User: The surface this antibody Fv covers is a patch of helices and adjoining loops on a response regulator transcription factor from Pseudomonadota.

Target: LTEREHDVLLRVAKGYTLPEIAVQLGLSRQTISDYVKNIYRKLNVSSRAEAALEAQRLGLFRSAASSAAMAR

Starting design: VH: QVQLVQSGAEVKKPGSSVKVSCKASGYTSSDKDIHWVRQAPGQGLEWMGWIDLDEGVTQYNEKFKGRVTITADKSTSTAYMELSSLRSEDTAVYYCARFSSDKSYWGQGTTVTVSS VL: DIQMTQSPSSLSASVGDRVTITCKASQNVSKYLAWYQQKPGKAPKSLISSASSLDSGVPSRFSGSGSGTDFTLTISSLQPEDFATYFCQQKKRYPSTFGQGTKVEIK

Modelled complex:
Amino acid sequence: LTEREHDVLLRVAKGYTLPEIAVQLGLSRQTISDYVKNIYRKLNVSSRAEAALEAQRLGLFRSAASSAAMAR
Amino acid sequence: QVQLVQSGAEVKKPGSSVKVSCKASGYTSSDKDIHWVRQAPGQGLEWMGWIDLDEGVTQYNEKFKGRVTITADKSTSTAYMELSSLRSEDTAVYYCARFSSDKSYWGQGTTVTVSS
Amino acid sequence: DIQMTQSPSSLSASVGDRVTITCKASQNVSKYLAWYQQKPGKAPKSLISSASSLDSGVPSRFSGSGSGTDFTLTISSLQPEDFATYFCQQKKRYPSTFGQGTKVEIK
């Protein structure tokens, strides 16, 4: 994923709606829609729930707290 | 097909407020954004802000922040733009519009004249 | 804010001429650019979406091209009903911004 796609995916996974993400990132609703479509294609998913689960399974949300065990 | 029908022309005094309505019909199941754009006489188009009709999320052009409020009534598919503290330079045609990755749709425009 | 600059500001042309209008963005807007036609006293009319997609009901003599910062609207054979002002709009970022317009006058 590109850096911008990662920013969008993190917000999708946190449960923000596309209008909210547009405001947060300063992009138009259409631009965010296209990012989400590309992310779904790259992750081979078709819903927000699937995208969030796939991102978690791939460890895309790992933080400085990666030393803490996370269930899968 | 998408149609946007706006409220009628208004004549206002400086310092007052105006509220323009925009009723949307013929929506597809996606993209229920309404944008507001104005055009002063002999001038270009200026984006004022937008609202999502389903969730009510808004964003404003900072040029107008503090004077513009955009609201919606989801049950009637109607958006409203209110501009306060009117000045003569706010004299313009105010449009609502739907912008999508596809064809854009525009209301017929609402002329607002600010004069003493 | 992304500034949109159109060229020329106005032009005169004869029926049948090829007309080219350009729009330059101050930042990359990818393909998030639309073209509109506006006649006096009327709302803008959608012509081109996503830089190059001809909107439904628009005559095929209209075409758009470009990506990034440089965009072109072309009218391949000008007709009398094409006398109007033309605007570009970037739809990548808010505030969405418009070019200042190009007035097309028929000789």

How does the Fv sit there?

Reply: All structures and binding outcomes here are computed, and none has been measured. Numbering is sequential along each chain; H: and L: mark the binder's heavy and light chains, and target residues have no prefix. The heavy chain covers T17, P19, V23 and R29, while the light chain follows the G26 to S28 loop and reaches T31 and D34.

User: The first round is H:F99->M + L:Y94->W. H:F99 grazes Q30, while L:Y94 rests on S28 and hydrogen-bonds to the R29 backbone. Is this variant predicted to be the better binder?

Reply: No, predicted worse. H:M99 has no stable contact, and L:W94 stays on S28 but bonds to the L27 backbone instead. The larger ring may shift the fit, though either replacement could be responsible.

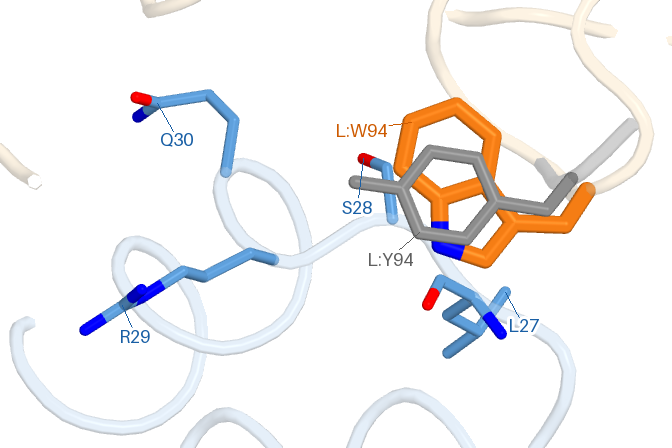
L:Y94->W near S28 and R29, with the old side chain gray, the new one orange and target residues blue. In every panel, a dashed line is a polar contact in that particular model; a bond that most other predictions lack is treated as absent in the text.

User: L:R93->Y + L:Y94->I replaces that same tyrosine and an arginine that touches L27, bonds to the G26 backbone and lies near R4. Can it out-bind the starting design?

Reply: Yes, it is predicted to, and both replacements carry forward. L:Y93 lies against L27, while L:I94 touches S28 and pairs backbone to backbone with G26. Removing a positive charge beside R4 plausibly helps, but neither replacement is tested alone.

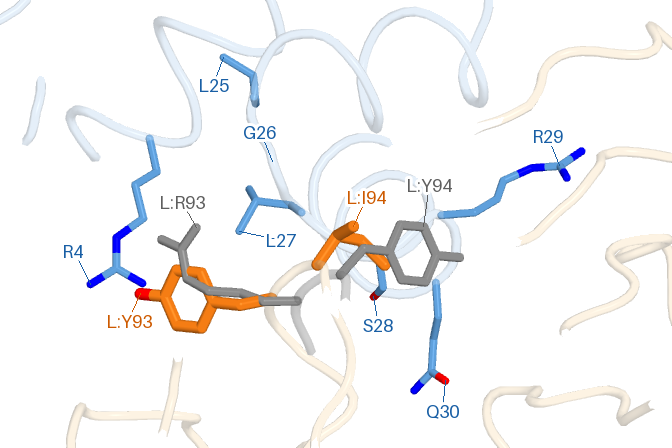
L:R93->Y + L:Y94->I with R4, G26, L27 and S28.

User: H:S101 leans on Q30. What's the binding outcome of H:S101->Q?

Reply: No meaningful shift is predicted, so serine stays. Glutamine also leans on Q30, apparently gaining nothing from its extra length.

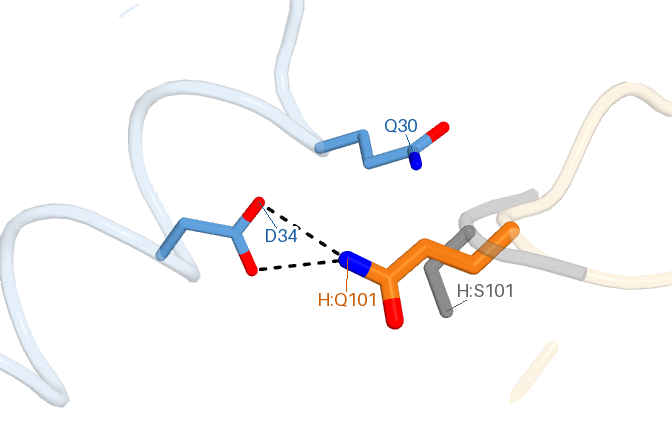
H:S101->Q beside Q30 and D34.

User: H:S100 brushes Q30, and L:K92 shares a backbone hydrogen bond with S28. Is binding diminished in H:S100->Q + L:K92->S?

Reply: Yes, predicted binding is greatly diminished. H:Q100 finds no lasting contact, and H:E55 leaves P19. L:S92 keeps the S28 bond and adds one from its backbone to T31, so the contacts hardly explain so large a drop.

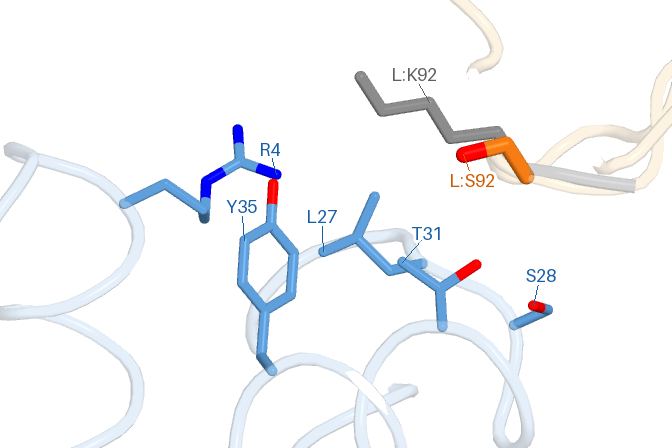
L:K92->S beside S28 and T31.

User: Is L:K92->S alone, at that position bonded to S28, going to bind worse than the best design so far?

Reply: Yes, far worse in the prediction, so this replacement is damaging by itself. The S28 bond survives. Lysine's longer side chain presumably supplies something serine cannot, but the contacts don't show what.

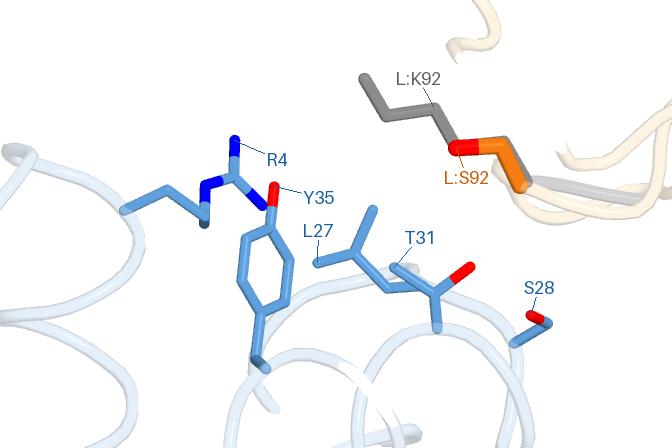
L:K92->S with L27, S28, T31 and Y35.

User: H:D52 touches P19 and forms a salt bridge with R29, while H:T58 skims V23. Does H:D52->I + H:T58->M render the binder less effective?

Reply: Yes, it is modelled as less effective. H:M58 reaches P19 and V23, but H:I52 has no steady partner. R29 also loses its bridge to H:D33 while gaining one to H:D31, and H:E55 and H:V57 come off P19. The thinner cover over P19 may be the cost.

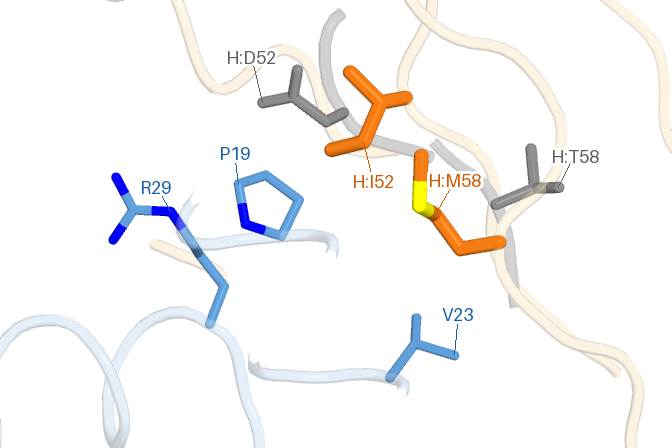
H:D52->I + H:T58->M with P19, V23 and R29.

User: In H:S100->R + L:Y32->L, the old serine brushes Q30, and the tyrosine lies on T31 and D34, hydrogen-bonding to the latter. Is this predicted to be the better binder?

Reply: No, predicted worse. H:R100 holds no contact, and L:L32 touches Q30 and T31 but not D34. Losing the hydroxyl's bond to that carboxylate is a likely cause, though the arginine may contribute.

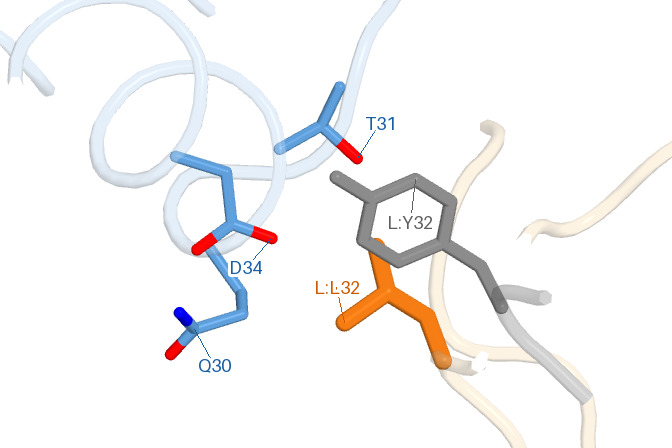
L:Y32->L beside Q30, T31 and D34.

User: H:D52 meets P19 and R29, and the L:K91 backbone bonds to S28. Can H:D52->Q + L:K91->D out-bind the best design so far?

Reply: No, it ties in the prediction and is not kept. H:Q52 retains P19 without the salt bridge, and L:D91 retains the S28 bond. That bridge may be dispensable, unless the replacements offset each other.

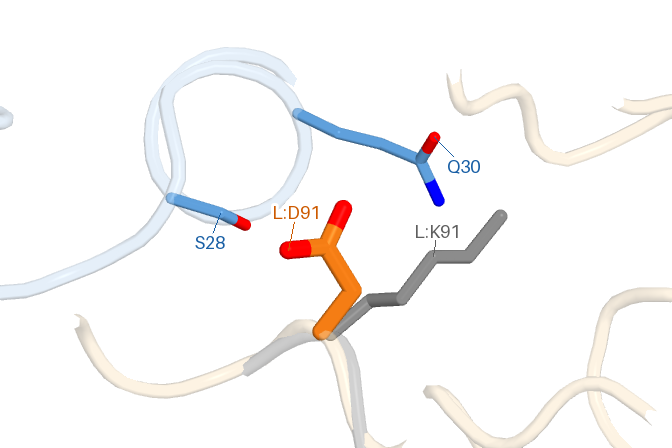
L:K91->D beside S28 and Q30.

User: H:S101 touches Q30, while L:I94 touches S28 and bonds to G26. What's the binding outcome of H:S101->A + L:I94->S?

Reply: No meaningful predicted shift, so neither is adopted. H:A101 still meets Q30. L:S94 loses the S28 packing but keeps the G26 backbone bond, and H:D33 loses its bridge to R29. The backbone at L:94 may matter more than isoleucine's bulk.

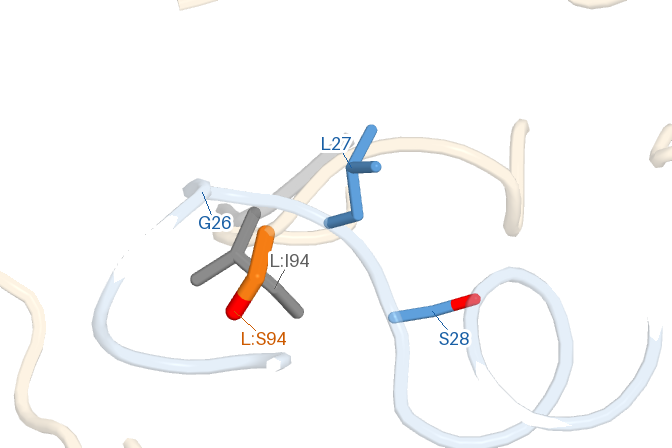
L:I94->S along G26, L27 and S28.

User: L:K91->Y + L:K92->L replaces two lysines whose backbones bond to S28. Is binding diminished?

Reply: Yes, predicted binding falls sharply. The variant cannot be placed reliably on the target, so there are no contacts to explain why or to single out either replacement.

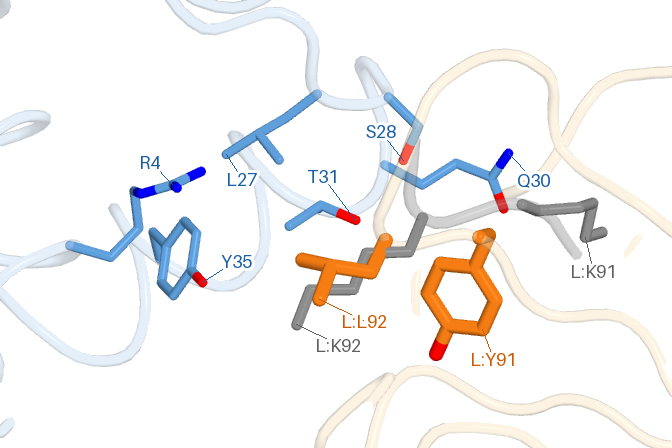
L:K91->Y + L:K92->L with S28, Q30, T31 and Y35.

User: With H:S101 against Q30 and L:K92 bonded to S28, is H:S101->K + L:K92->Y going to bind worse?

Reply: No, it is expected to bind better, and becomes the best design so far. H:K101 keeps Q30 and adds a salt bridge to D34. L:Y92 keeps the S28 bond, settles against L27 and T31, and hydrogen-bonds to Y35 and, through its backbone, T31. Both the charge pairing and the ring's broad contact could help; their shares are unknown.

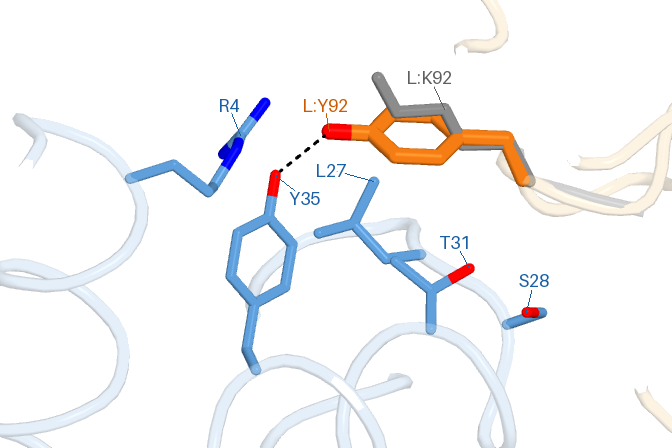
L:K92->Y with L27, S28, T31 and Y35.

User: The L:K91 backbone now bonds to S28 and T31. Does L:K91->Q render the binder less effective?

Reply: No, more effective by prediction, and it carries forward. L:Q91 keeps the S28 bond and gains one to Q30, though the T31 bond and H:K101's packing against Q30 go. A neutral amide, able to donate and accept hydrogen bonds, probably suits Q30's own amide.

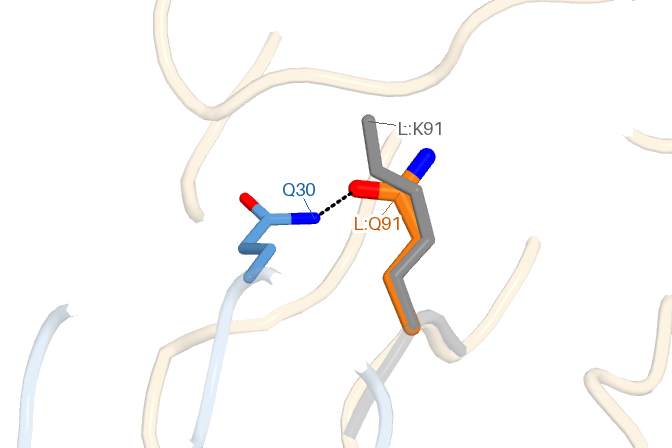
L:K91->Q beside Q30.

User: H:W50 covers P19 and R29, while L:Y32 lies across Q30, T31 and D34 and bonds to D34. Is H:W50->Y + L:Y32->L predicted to be the better binder?

Reply: No, predicted far worse. H:Y50 only skims P19, A22 and R29, and L:L32 keeps Q30 and T31 but loses D34. Smaller side chains likely loosen both chains' hold at once.

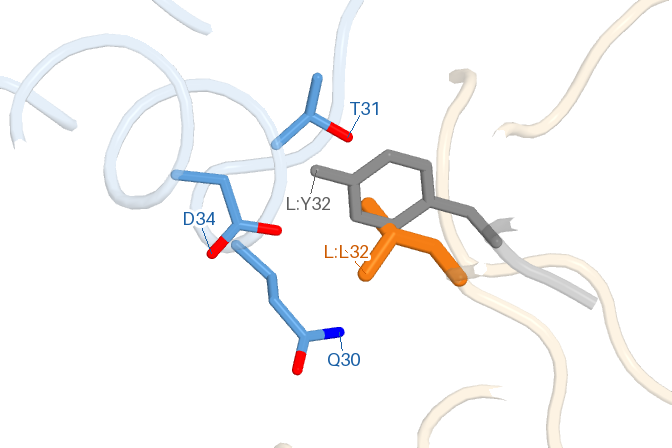
L:Y32->L with Q30, T31 and D34.

User: H:Q59 rests on V23, and L:S30 makes no consistent contact. Can H:Q59->N + L:S30->G out-bind the best design so far?

Reply: No, the prediction is a tie, so neither stays. H:N59 still reaches V23, L:G30 remains unengaged, and L:I94 picks up L27. The shorter amide seems sufficient.

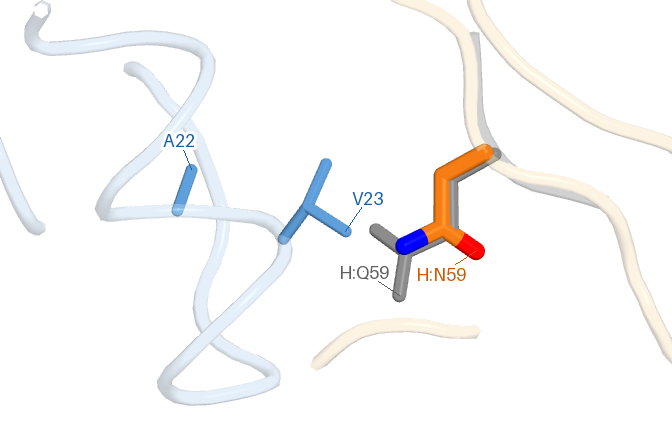
H:Q59->N beside A22 and V23.

User: H:E55 hydrogen-bonds to T17 and sits against T17 and P19. What's the binding outcome of H:E55->N?

Reply: A predicted reduction. H:N55 loses the bond and scarcely reaches either residue, suggesting that glutamate's length, charge or both matter here.

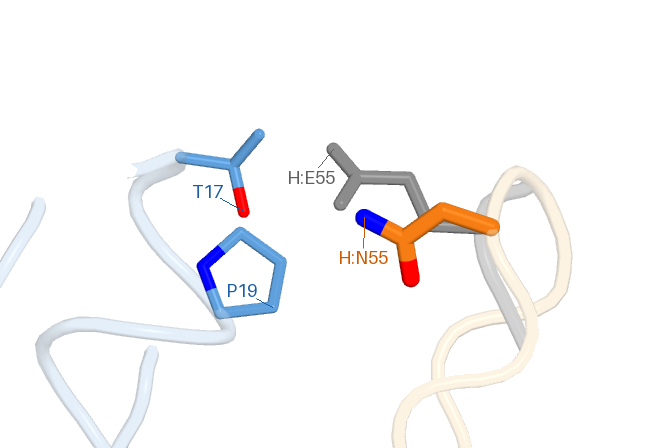
H:E55->N beside T17 and P19.

User: Which design is best overall?

Reply: It carries H:S101->K + L:K91->Q + L:K92->Y + L:R93->Y + L:Y94->I. It is predicted to bind far better than the start, with moderate confidence in the modelled interface.

Its sequence: VH: QVQLVQSGAEVKKPGSSVKVSCKASGYTSSDKDIHWVRQAPGQGLEWMGWIDLDEGVTQYNEKFKGRVTITADKSTSTAYMELSSLRSEDTAVYYCARFSKDKSYWGQGTTVTVSS VL: DIQMTQSPSSLSASVGDRVTITCKASQNVSKYLAWYQQKPGKAPKSLISSASSLDSGVPSRFSGSGSGTDFTLTISSLQPEDFATYFCQQQYYIPSTFGQGTKVEIK

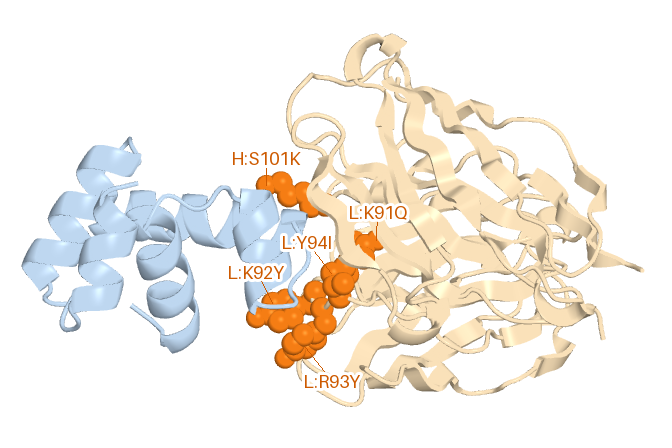
The whole final complex, with the target pale blue, the binder pale orange and side chains that differ from the start as orange spheres.

User: What does this target want from a binder?

Reply: The predictions favor a light-chain loop whose backbone bonds to G26 and S28, with an amide at L:91 for Q30. They also favor tyrosine at L:92 against L27, T31 and Y35, an uncharged ring at L:93 on L27, and both L:Y32 and H:K101 facing D34, though that evidence comes from paired replacements. Around P19 they favor the broad ring of H:W50 and the long acidic H:E55 reaching T17, with heavy-chain aspartates near R29. H:59 appears to tolerate a shorter amide, and L:94 a small side chain.

They argue most directly against serine at L:92 and asparagine at H:55. Less certainly, they disfavor leucine at L:32, a smaller ring at H:50, isoleucine at H:52, tryptophan at L:94, and L:Y91 combined with L:L92.